# Mutating a minibinder against a sigma factor

The target is an RNA polymerase sigma factor (Sigma-70 family) from Propionibacteriales, possibly a single domain of it.

Target sequence: MARRRDFSDWATDNSAPLFRRALLLTGDWHRAEDLVQETLAKLYVSWARVDLDRNATGYAMRTLFHVFVSDRRRRPAEVALVDVVPERPEPGRDLDLRLDLAKILAVLSPQERFVVVSRYLDDLSVEEVARMLGRTRSWVRTTSHRALRRIQTAAPSPLTSSLLT

Starting minibinder: MPPGFPFSEEDIEEIIREFREFKRKHPKGNGIQEFFSIMMRYFRRKVKNKGFDDDEDDYDDYLEDFFHDFMKLYKILFGL

The two are predicted to dock like this:
Amino acid sequence: MARRRDFSDWATDNSAPLFRRALLLTGDWHRAEDLVQETLAKLYVSWARVDLDRNATGYAMRTLFHVFVSDRRRRPAEVALVDVVPERPEPGRDLDLRLDLAKILAVLSPQERFVVVSRYLDDLSVEEVARMLGRTRSWVRTTSHRALRRIQTAAPSPLTSSLLT
Amino acid sequence: MPPGFPFSEEDIEEIIREFREFKRKHPKGNGIQEFFSIMMRYFRRKVKNKGFDDDEDDYDDYLEDFFHDFMKLYKILFGL
């Protein structure tokens, strides 16, 4: 039946995008790997019971978010055994740049960080982010504005002279 | 939104010139945080010169526009 993709094939196609997002959220290579593995384990468990034909990628990103904001999560053992991790993400400059961007976002709470990345890096609408988080559009707008003010307040002075008359 | 706000083409050229000067002096440093800080300084100056303050009802919209510009330039200049 062609109605449902095999999970391994889907995970192989989508693990690199998930990992790139996880790097921006976690700011750390190994934490990003753990986040993706736990996310894939949760997707594996739900794969047969949830109709992912409608938006498997959106569901995966929401799952990634919930894993990211959750404390005390147990490590998923099943994903490591599925051999679902493809070739590692592109090495080199792109990953380093994402980690450096993650440092700017580090002052944000997990929810704020997800909102900022989704809205301004991925250009998702307020409505789309609200749907993903189970929140109102008003909550997303307010959270976004608060996050940006927090980033502004935390911004260091430039190493060059801050004063030009 | 006023034309050239938060950044005109001239503003972008000045921001990039200042960032290149930083990179010349610090070739191995973390450039993204310095680029953000430079852009934020120009943004604050533009807001002040227009008579806006951070109590304005529209300030959050201006800050959003700033962050959109930062993300666009970040993607272009750093290849994300």
């Amino acid at each position: 039946m062609a109605r449902r993709r095999d999970f391994s094939d889907w995970a192989t196609d989508n693990s690199a995008p998930l990992f790139r997002r996880a790097l921006l959220l976690t700011g750390d290579w190994h934490r990003a790997e753990d986040l993706v593995q736990e996310t894939l384990a949760k997707l594996y468990v739900s794969w047969a019971r949830v109709d992912l034909d409608r938006n498997a990628t959106g569901y995966a990103m929401r799952t990634l978010f919930h894993v990211f904001v959750s404390d005390r999560r147990r490590r998923p053992a099943e994903v490591a055994l599925v051999d679902v991790v493809p070739e590692r993400p592109e090495p080199g400059r792109d990953l380093d740049l994402r980690l450096d961007l993650a440092k700017i976002l580090a002052v944000l709470s997990p929810q704020e960080r997800f909102v900022v990345v989704s809205r301004y890096l991925d250009d998702l609408s307020v409505e789309e982010v609200a749907r993903m988080l189970g929140r109102t559009r008003s909550w997303v707008r307010t959270t976004s504005h608060r996050a940006l003010r927090r980033i502004q307040t935390a911004a260091p002075s430039p190493l060059t002279s801050s004063l030009l008359t | 939104m006023p034309p050239g706000f938060p950044f005109s083409e001239e503003d972008i050229e000045e921001i990039i010139r200042e960032f290149r000067e930083f990179k010349r002096k610090h070739p191995k440093g973390n450039g993204i945080q310095e680029f953000f800080s430079i852009m934020m300084r120009y943004f604050r100056r533009k807001v002040k010169n227009k008579g806006f303050d951070d109590d304005e009802d529209d300030y959050d919209d201006y800050l959003e526009d700033f962050f959109h510009d930062f993300m666009k330039l970040y993607k272009i200049l750093f290849g994300l």

All structures and binding outcomes here are computed predictions, not measurements.

## Trial 1: I32R and F70E

Ile32, in the binder's second helix, rests against the target's Leu97 and Asp100. Phe70, in its third helix, meets target Leu101 and Ile104.

The pair is predicted to be very harmful, and the starting sequence remains the working design. The model cannot place the variant reliably. Both mutations bring charge to a largely hydrophobic surface, where shedding water is probably too costly.

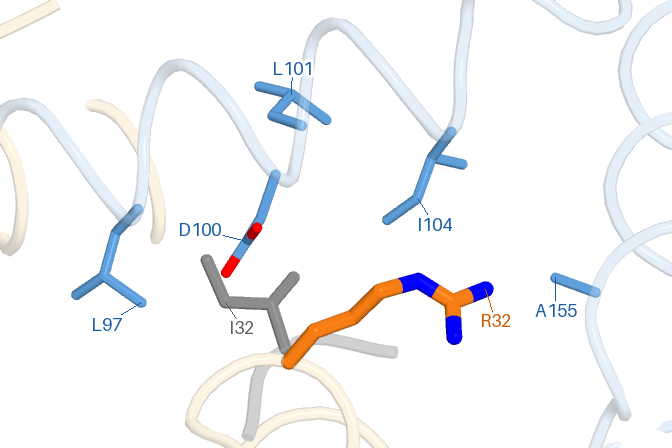
I32R near target Leu97, Asp100 and Leu101, with the old side chain gray, the new one orange and target residues blue. Only one of the repeated predictions is pictured each time, with dashes for its possible hydrogen bonds; the text goes by what most predictions agree on, which may be fewer bonds.

## Trial 2: L63I, E64F and H68N

All three lie in binder helix 3. Leu63 touches target Leu148, Arg149 and Gln152. Glu64 forms a salt bridge with target Arg119 and hydrogen bonds with Tyr120 and His145, while binder His68 leans on Tyr120.

By the model, this variant is far less likely to bind, and it is dropped. No dependable binding mode emerges. Phenylalanine cannot supply the glutamate's polar bonds, a plausible cause, though the other mutations may contribute.

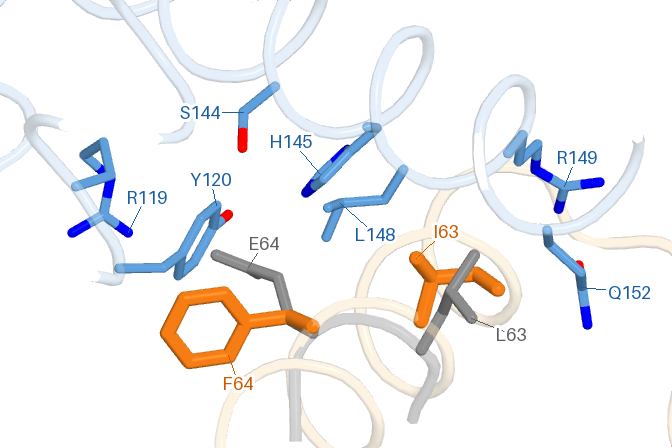
E64F and L63I, overlaid on the earlier design's pose, with target Arg119, Tyr120, His145 and Leu148.

## Trial 3: F22P and F67H

Phe22, in binder helix 1, contacts target Leu159 and Thr160. Phe67, in helix 3, nestles among target Val116, Tyr120, Leu148 and Ile151.

The modelled interaction gets much weaker, so neither mutation is kept. The variant's position on the target is uncertain. Proline may disrupt the first helix, and polar histidine may suit the greasy hollow poorly.

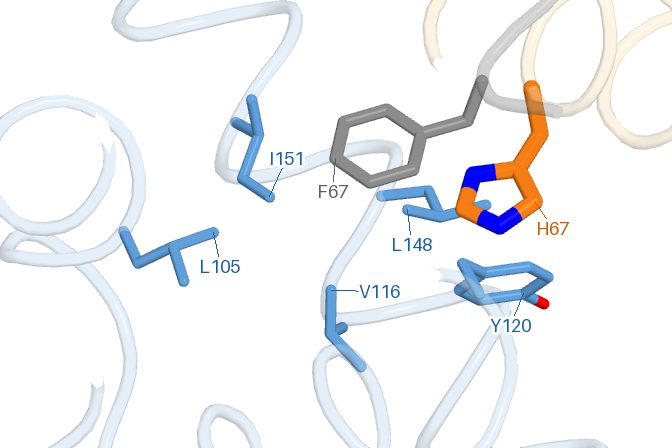
F67H, overlaid on the earlier design's pose, among target Val116, Tyr120, Leu148 and Ile151.

## Trial 4: I32N, F70V and G79Y

Binder Ile32 and Phe70 cover the target's stretch from Leu97 to Ile104. Gly79, in the binder's closing loop, grazes target Asp94.

The prediction is strongly unfavorable, and the working design stands. With no trustworthy complex to inspect, the cause is a guess: polar asparagine and short valine probably leave the target's hydrophobic side chains poorly covered.

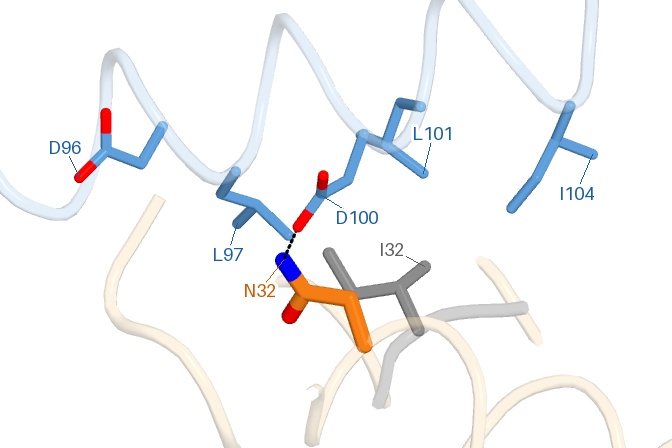
I32N beside target Leu97, Asp100, Leu101 and Ile104.

## Trial 5: N30H and F67G

Asn30, in the loop before binder helix 2, touches target Asp100. Binder Phe67 fills the hollow around target Tyr120 and Leu148.

Predicted binding falls sharply, and the variant is discarded. The model finds no convincing way to seat it. Glycine would empty the hollow and loosen the helix, making it the likelier culprit, although it is not tested alone.

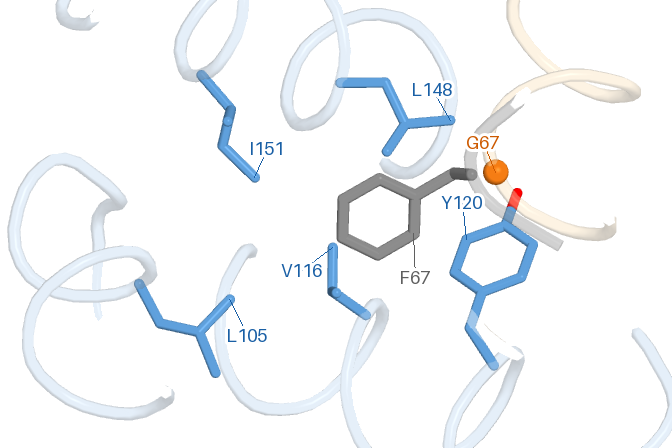
F67G with target Val116, Tyr120, Leu148 and Ile151.

## Trial 6: E18Y and N30R

Glu18, in binder helix 1, hydrogen-bonds to target Thr160. Binder Asn30 sits against target Asp100.

Together these are predicted to be helpful, and the variant becomes the working design. Tyr18 lies against target Leu163, and binder Arg41 gains contact with Leu164. Arg30 keeps the Asp100 contact but approaches the like-charged target Lys103. Added hydrophobic contact or a positive charge near the aspartate could explain the gain.

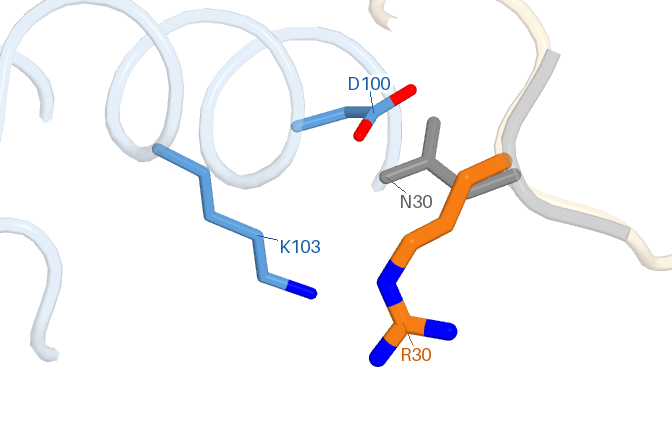
N30R with target Asp100 and Lys103.

## Trial 7: R44Y and D54E

Arg44, in binder helix 2, hydrogen-bonds to the backbone of target Gln152. Asp54, in the following loop, uses its own backbone to bond with target Arg149.

The variant is much less likely to bind, by the model, and is set aside. Glu54 preserves its bond, but Tyr44 trades the Gln152 backbone for contact with target Pro158. Binder Phe22 loses target Leu159, and binder Glu34 loses its backbone bond there. Tyrosine may be unable to reproduce arginine's hold on the backbone.

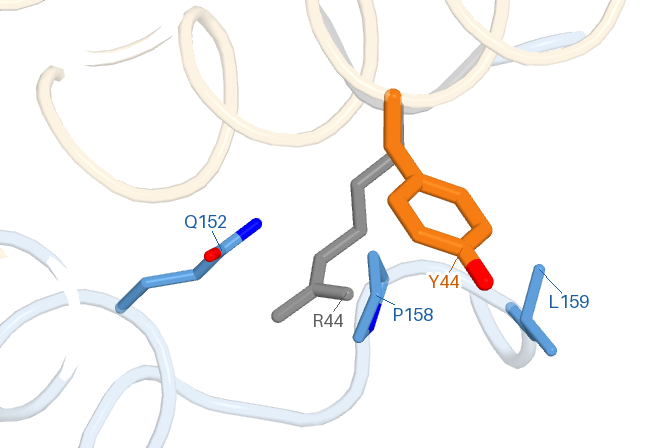
R44Y with target Gln152, Pro158 and Leu159.

## Trial 8: G31M, I32V and F67L

Binder Gly31, a loop residue, brushes target Asp100. Binder Ile32 now meets Leu97, Asp100 and Leu101, with a backbone hydrogen bond to Asp100, and binder Phe67 occupies the hollow by Tyr120.

The model predicts a large loss, leaving the working design unchanged. It yields no credible arrangement of the two proteins. Methionine might crowd the loop, or branched leucine might fit the hollow badly, but the effects cannot be separated.

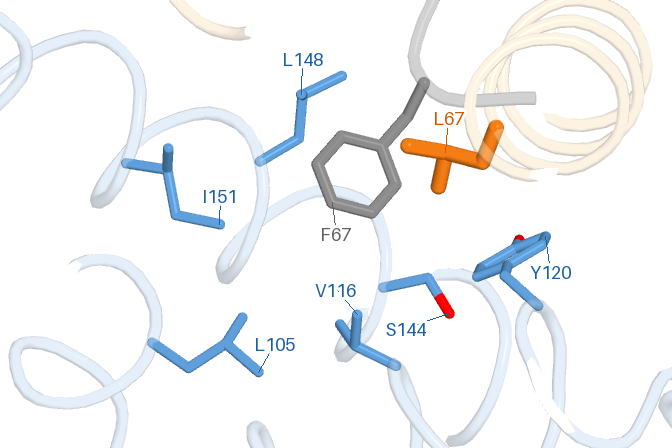
F67L among target Val116, Tyr120, Leu148 and Ile151.

## Trial 9: P6F, I32V and Y59F

Pro6, in the binder's opening loop, has no lasting target contact. Binder Ile32 touches target Leu97, Asp100 and Leu101. Tyr59, in binder helix 3, lies along target Arg149 and Gln152 and hydrogen-bonds to the latter.

The modelled interaction gets stronger, and all three mutations join the working design. Phe6 makes no persistent contact, Val32 retains only Asp100, and Phe59 keeps its neighbors without the hydrogen bond. Binder Arg30 now forms a salt bridge with Asp100 and reaches target Asp96, perhaps because the smaller valine lets the loop settle differently. Valine is evidently tolerable here, which shifts suspicion in trial 8 toward G31M or F67L.

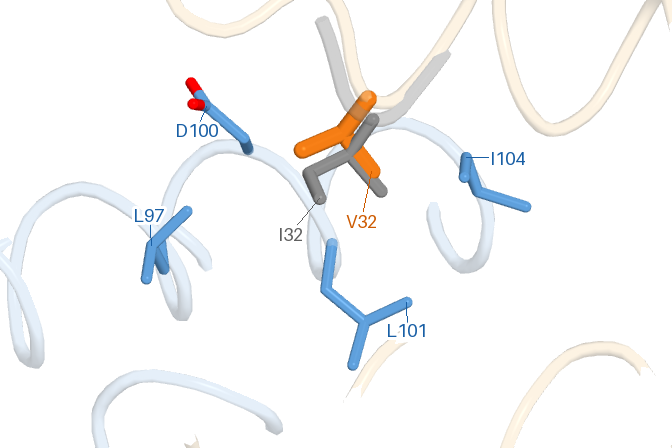
I32V with target Leu97, Asp100, Leu101 and Ile104.

## Trial 10: S37K and H68R

Ser37, in binder helix 2, hydrogen-bonds to the backbone of target Pro156 and touches Pro158. Binder His68 rests on target Tyr120.

These mutations are predicted to be harmless but bring no clear gain, so they are not adopted. Lys37 contacts Pro156 without the bond, and Arg68 stays on Tyr120 despite the nearby positive charge of target Arg119. Binder Glu34 lets go of target Pro158 and Leu159, suggesting that those contacts contribute little at this stage.

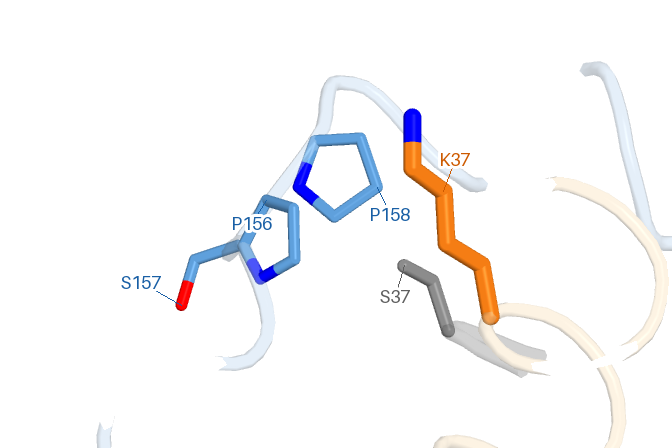
S37K beside target Pro156, Ser157 and Pro158.

## Trial 11: M40F, R44Y and D60T

In binder helix 2, Met40 touches target Gln152 and Ala155, and Arg44 bonds to the Gln152 backbone. Asp60, in helix 3, contacts target His145 and forms a salt bridge with Arg149.

The combination is predicted to be harmful and is rejected. Phe40 keeps the same neighbors, while Tyr44 hydrogen-bonds to Gln152 and touches Pro158. Thr60 retains His145 but loses the salt bridge. That missing charge pair may matter, as may replacing Arg44.

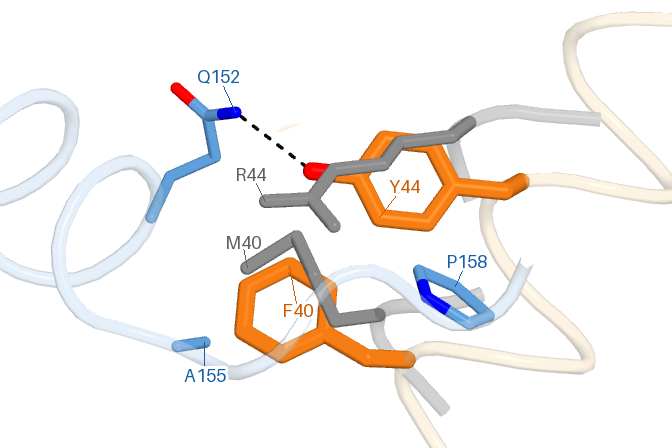
M40F and R44Y with target Gln152, Ala155 and Pro158.

## Trial 12: F67M and Y74F

Binder Phe67 contacts target Val116, Tyr120, Leu148 and Ile151. Further along helix 3, Tyr74 touches target Leu101 and hydrogen-bonds to the Leu97 backbone.

By the model, the variant is more likely to bind, and it takes over as the working design. Met67 holds all its neighbors except Val116. Phe74 gives up the hydrogen bond and lies against both leucines. Binder Gln33 and Arg44 gain bonds to the backbones of target Asp100 and Ala155, respectively. Flexible methionine may adapt to the hollow better than branched leucine, and phenylalanine avoids burying a hydroxyl, but neither can be credited alone.

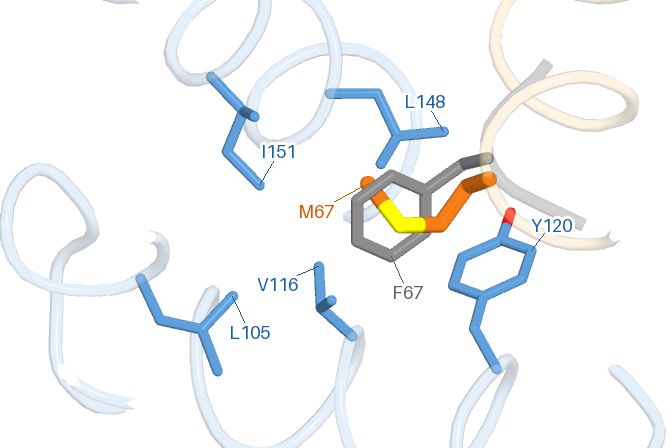
F67M among target Val116, Tyr120, Leu148 and Ile151.

## Trial 13: F43W and L63A

Phe43, in binder helix 2, only skims target Gln152. Binder Leu63 spans target Leu148, Arg149 and Gln152.

Modelled binding weakens greatly, and the mutations are abandoned. Trp43 presses against Gln152, but Ala63 reaches only Leu148, and binder Glu64 loses its hydrogen bond to target Tyr120. Alanine probably leaves a gap that the added bulk of tryptophan does not fill.

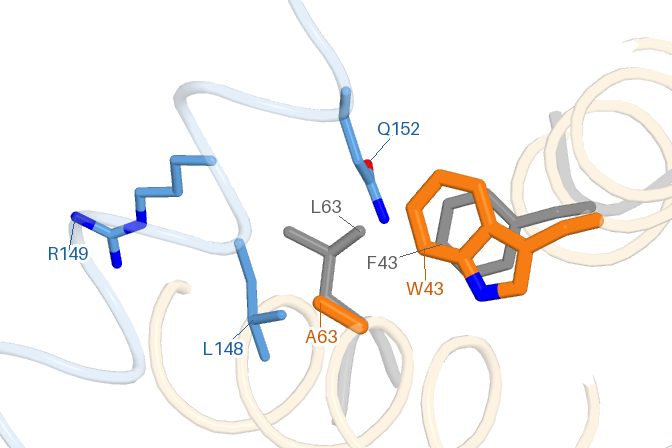
L63A and F43W with target Leu148, Arg149 and Gln152.

## Trial 14: R30P and D60Y

Binder Arg30 now forms salt bridges with target Asp96 and Asp100. Binder Asp60 pairs with target Arg149 and touches His145.

This pair is predicted to be severely harmful, so the working design stays. Pro30 has no stable target contact. Tyr60 lies against His145 and Arg149 and hydrogen-bonds to the arginine, but carries no charge. Losing charge pairs on both sides of the interface is the likely reason.

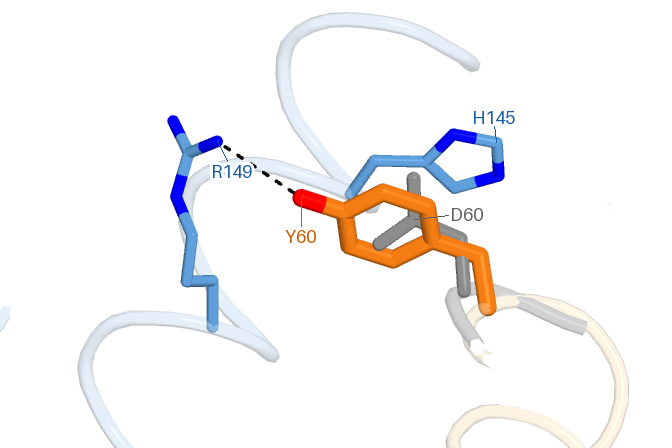
D60Y with target His145 and Arg149.

## Trial 15: K23Q, K46R and G79L

Binder Lys23 in helix 1, Lys46 in helix 2 and Gly79 in the closing loop all lack consistent contact with the target.

The modelled interaction gets weaker, and the variant is not retained. Gln23 grazes target Arg93, Arg46 remains unengaged, and Leu79 brushes target Asp94, Leu97 and Arg98. Binder Phe70 loses target Leu101, and binder Leu80 loses Arg98. Replacing the flexible glycine may shift the chain's end, though the contacts give no firm explanation.

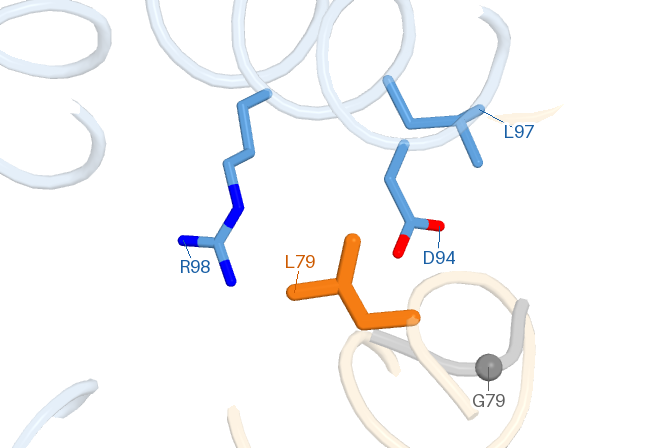
G79L near target Asp94, Leu97 and Arg98.

## The resulting design

The best design comes from trial 12 and carries P6F, E18Y, N30R, I32V, Y59F, F67M and Y74F. It is predicted to bind far better than the start, with a confidently modelled interface.

Final sequence: MPPGFFFSEEDIEEIIRYFREFKRKHPKGRGVQEFFSIMMRYFRRKVKNKGFDDDEDDFDDYLEDFMHDFMKLFKILFGL

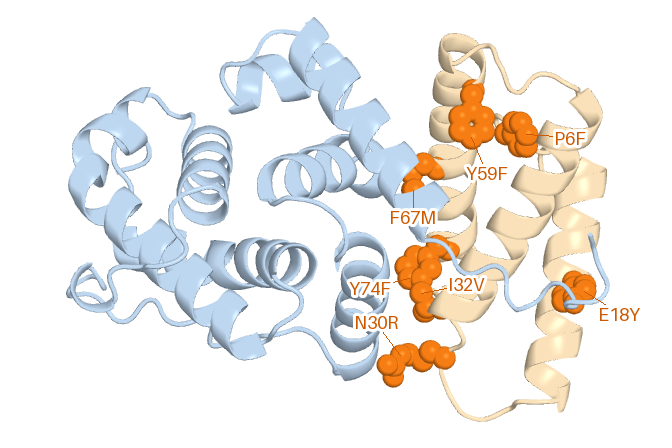
The whole final complex, with the target pale blue, the binder pale orange and side chains that differ from the start as orange spheres.

## What this target wants from a binder

The predictions favor a hydrophobic face along binder helix 3, though every trial combines mutations and single-position preferences remain inferences. Leu63 covers target Leu148, and methionine or phenylalanine at binder position 67 fills the hollow by Tyr120 and Ile151. Binder Phe70, Phe74 and Phe78 cover target Leu97, Leu101 and Ile104. From helix 2, Phe36 meets target Ile104 and Ile151, while valine or isoleucine suits position 32.

Around this core, the model favors complementary polar groups: binder Arg30 against target Asp96 and Asp100, binder Asp60 against Arg149, binder Glu64 bonding to Tyr120 and His145, and binder Arg44 holding the backbone at Gln152 and Ala155. The hydroxyls at binder positions 59 and 74 appear dispensable.

The predictions disfavor polar or charged residues at binder positions 32, 67 and 70, small ones at 63, 67 and 70, and loss of the charges at 30, 44, 60 and 64. Even the conservative changes to isoleucine at 63 and leucine at 67 appear only in poorly predicted variants, so shape probably matters as well as hydrophobicity.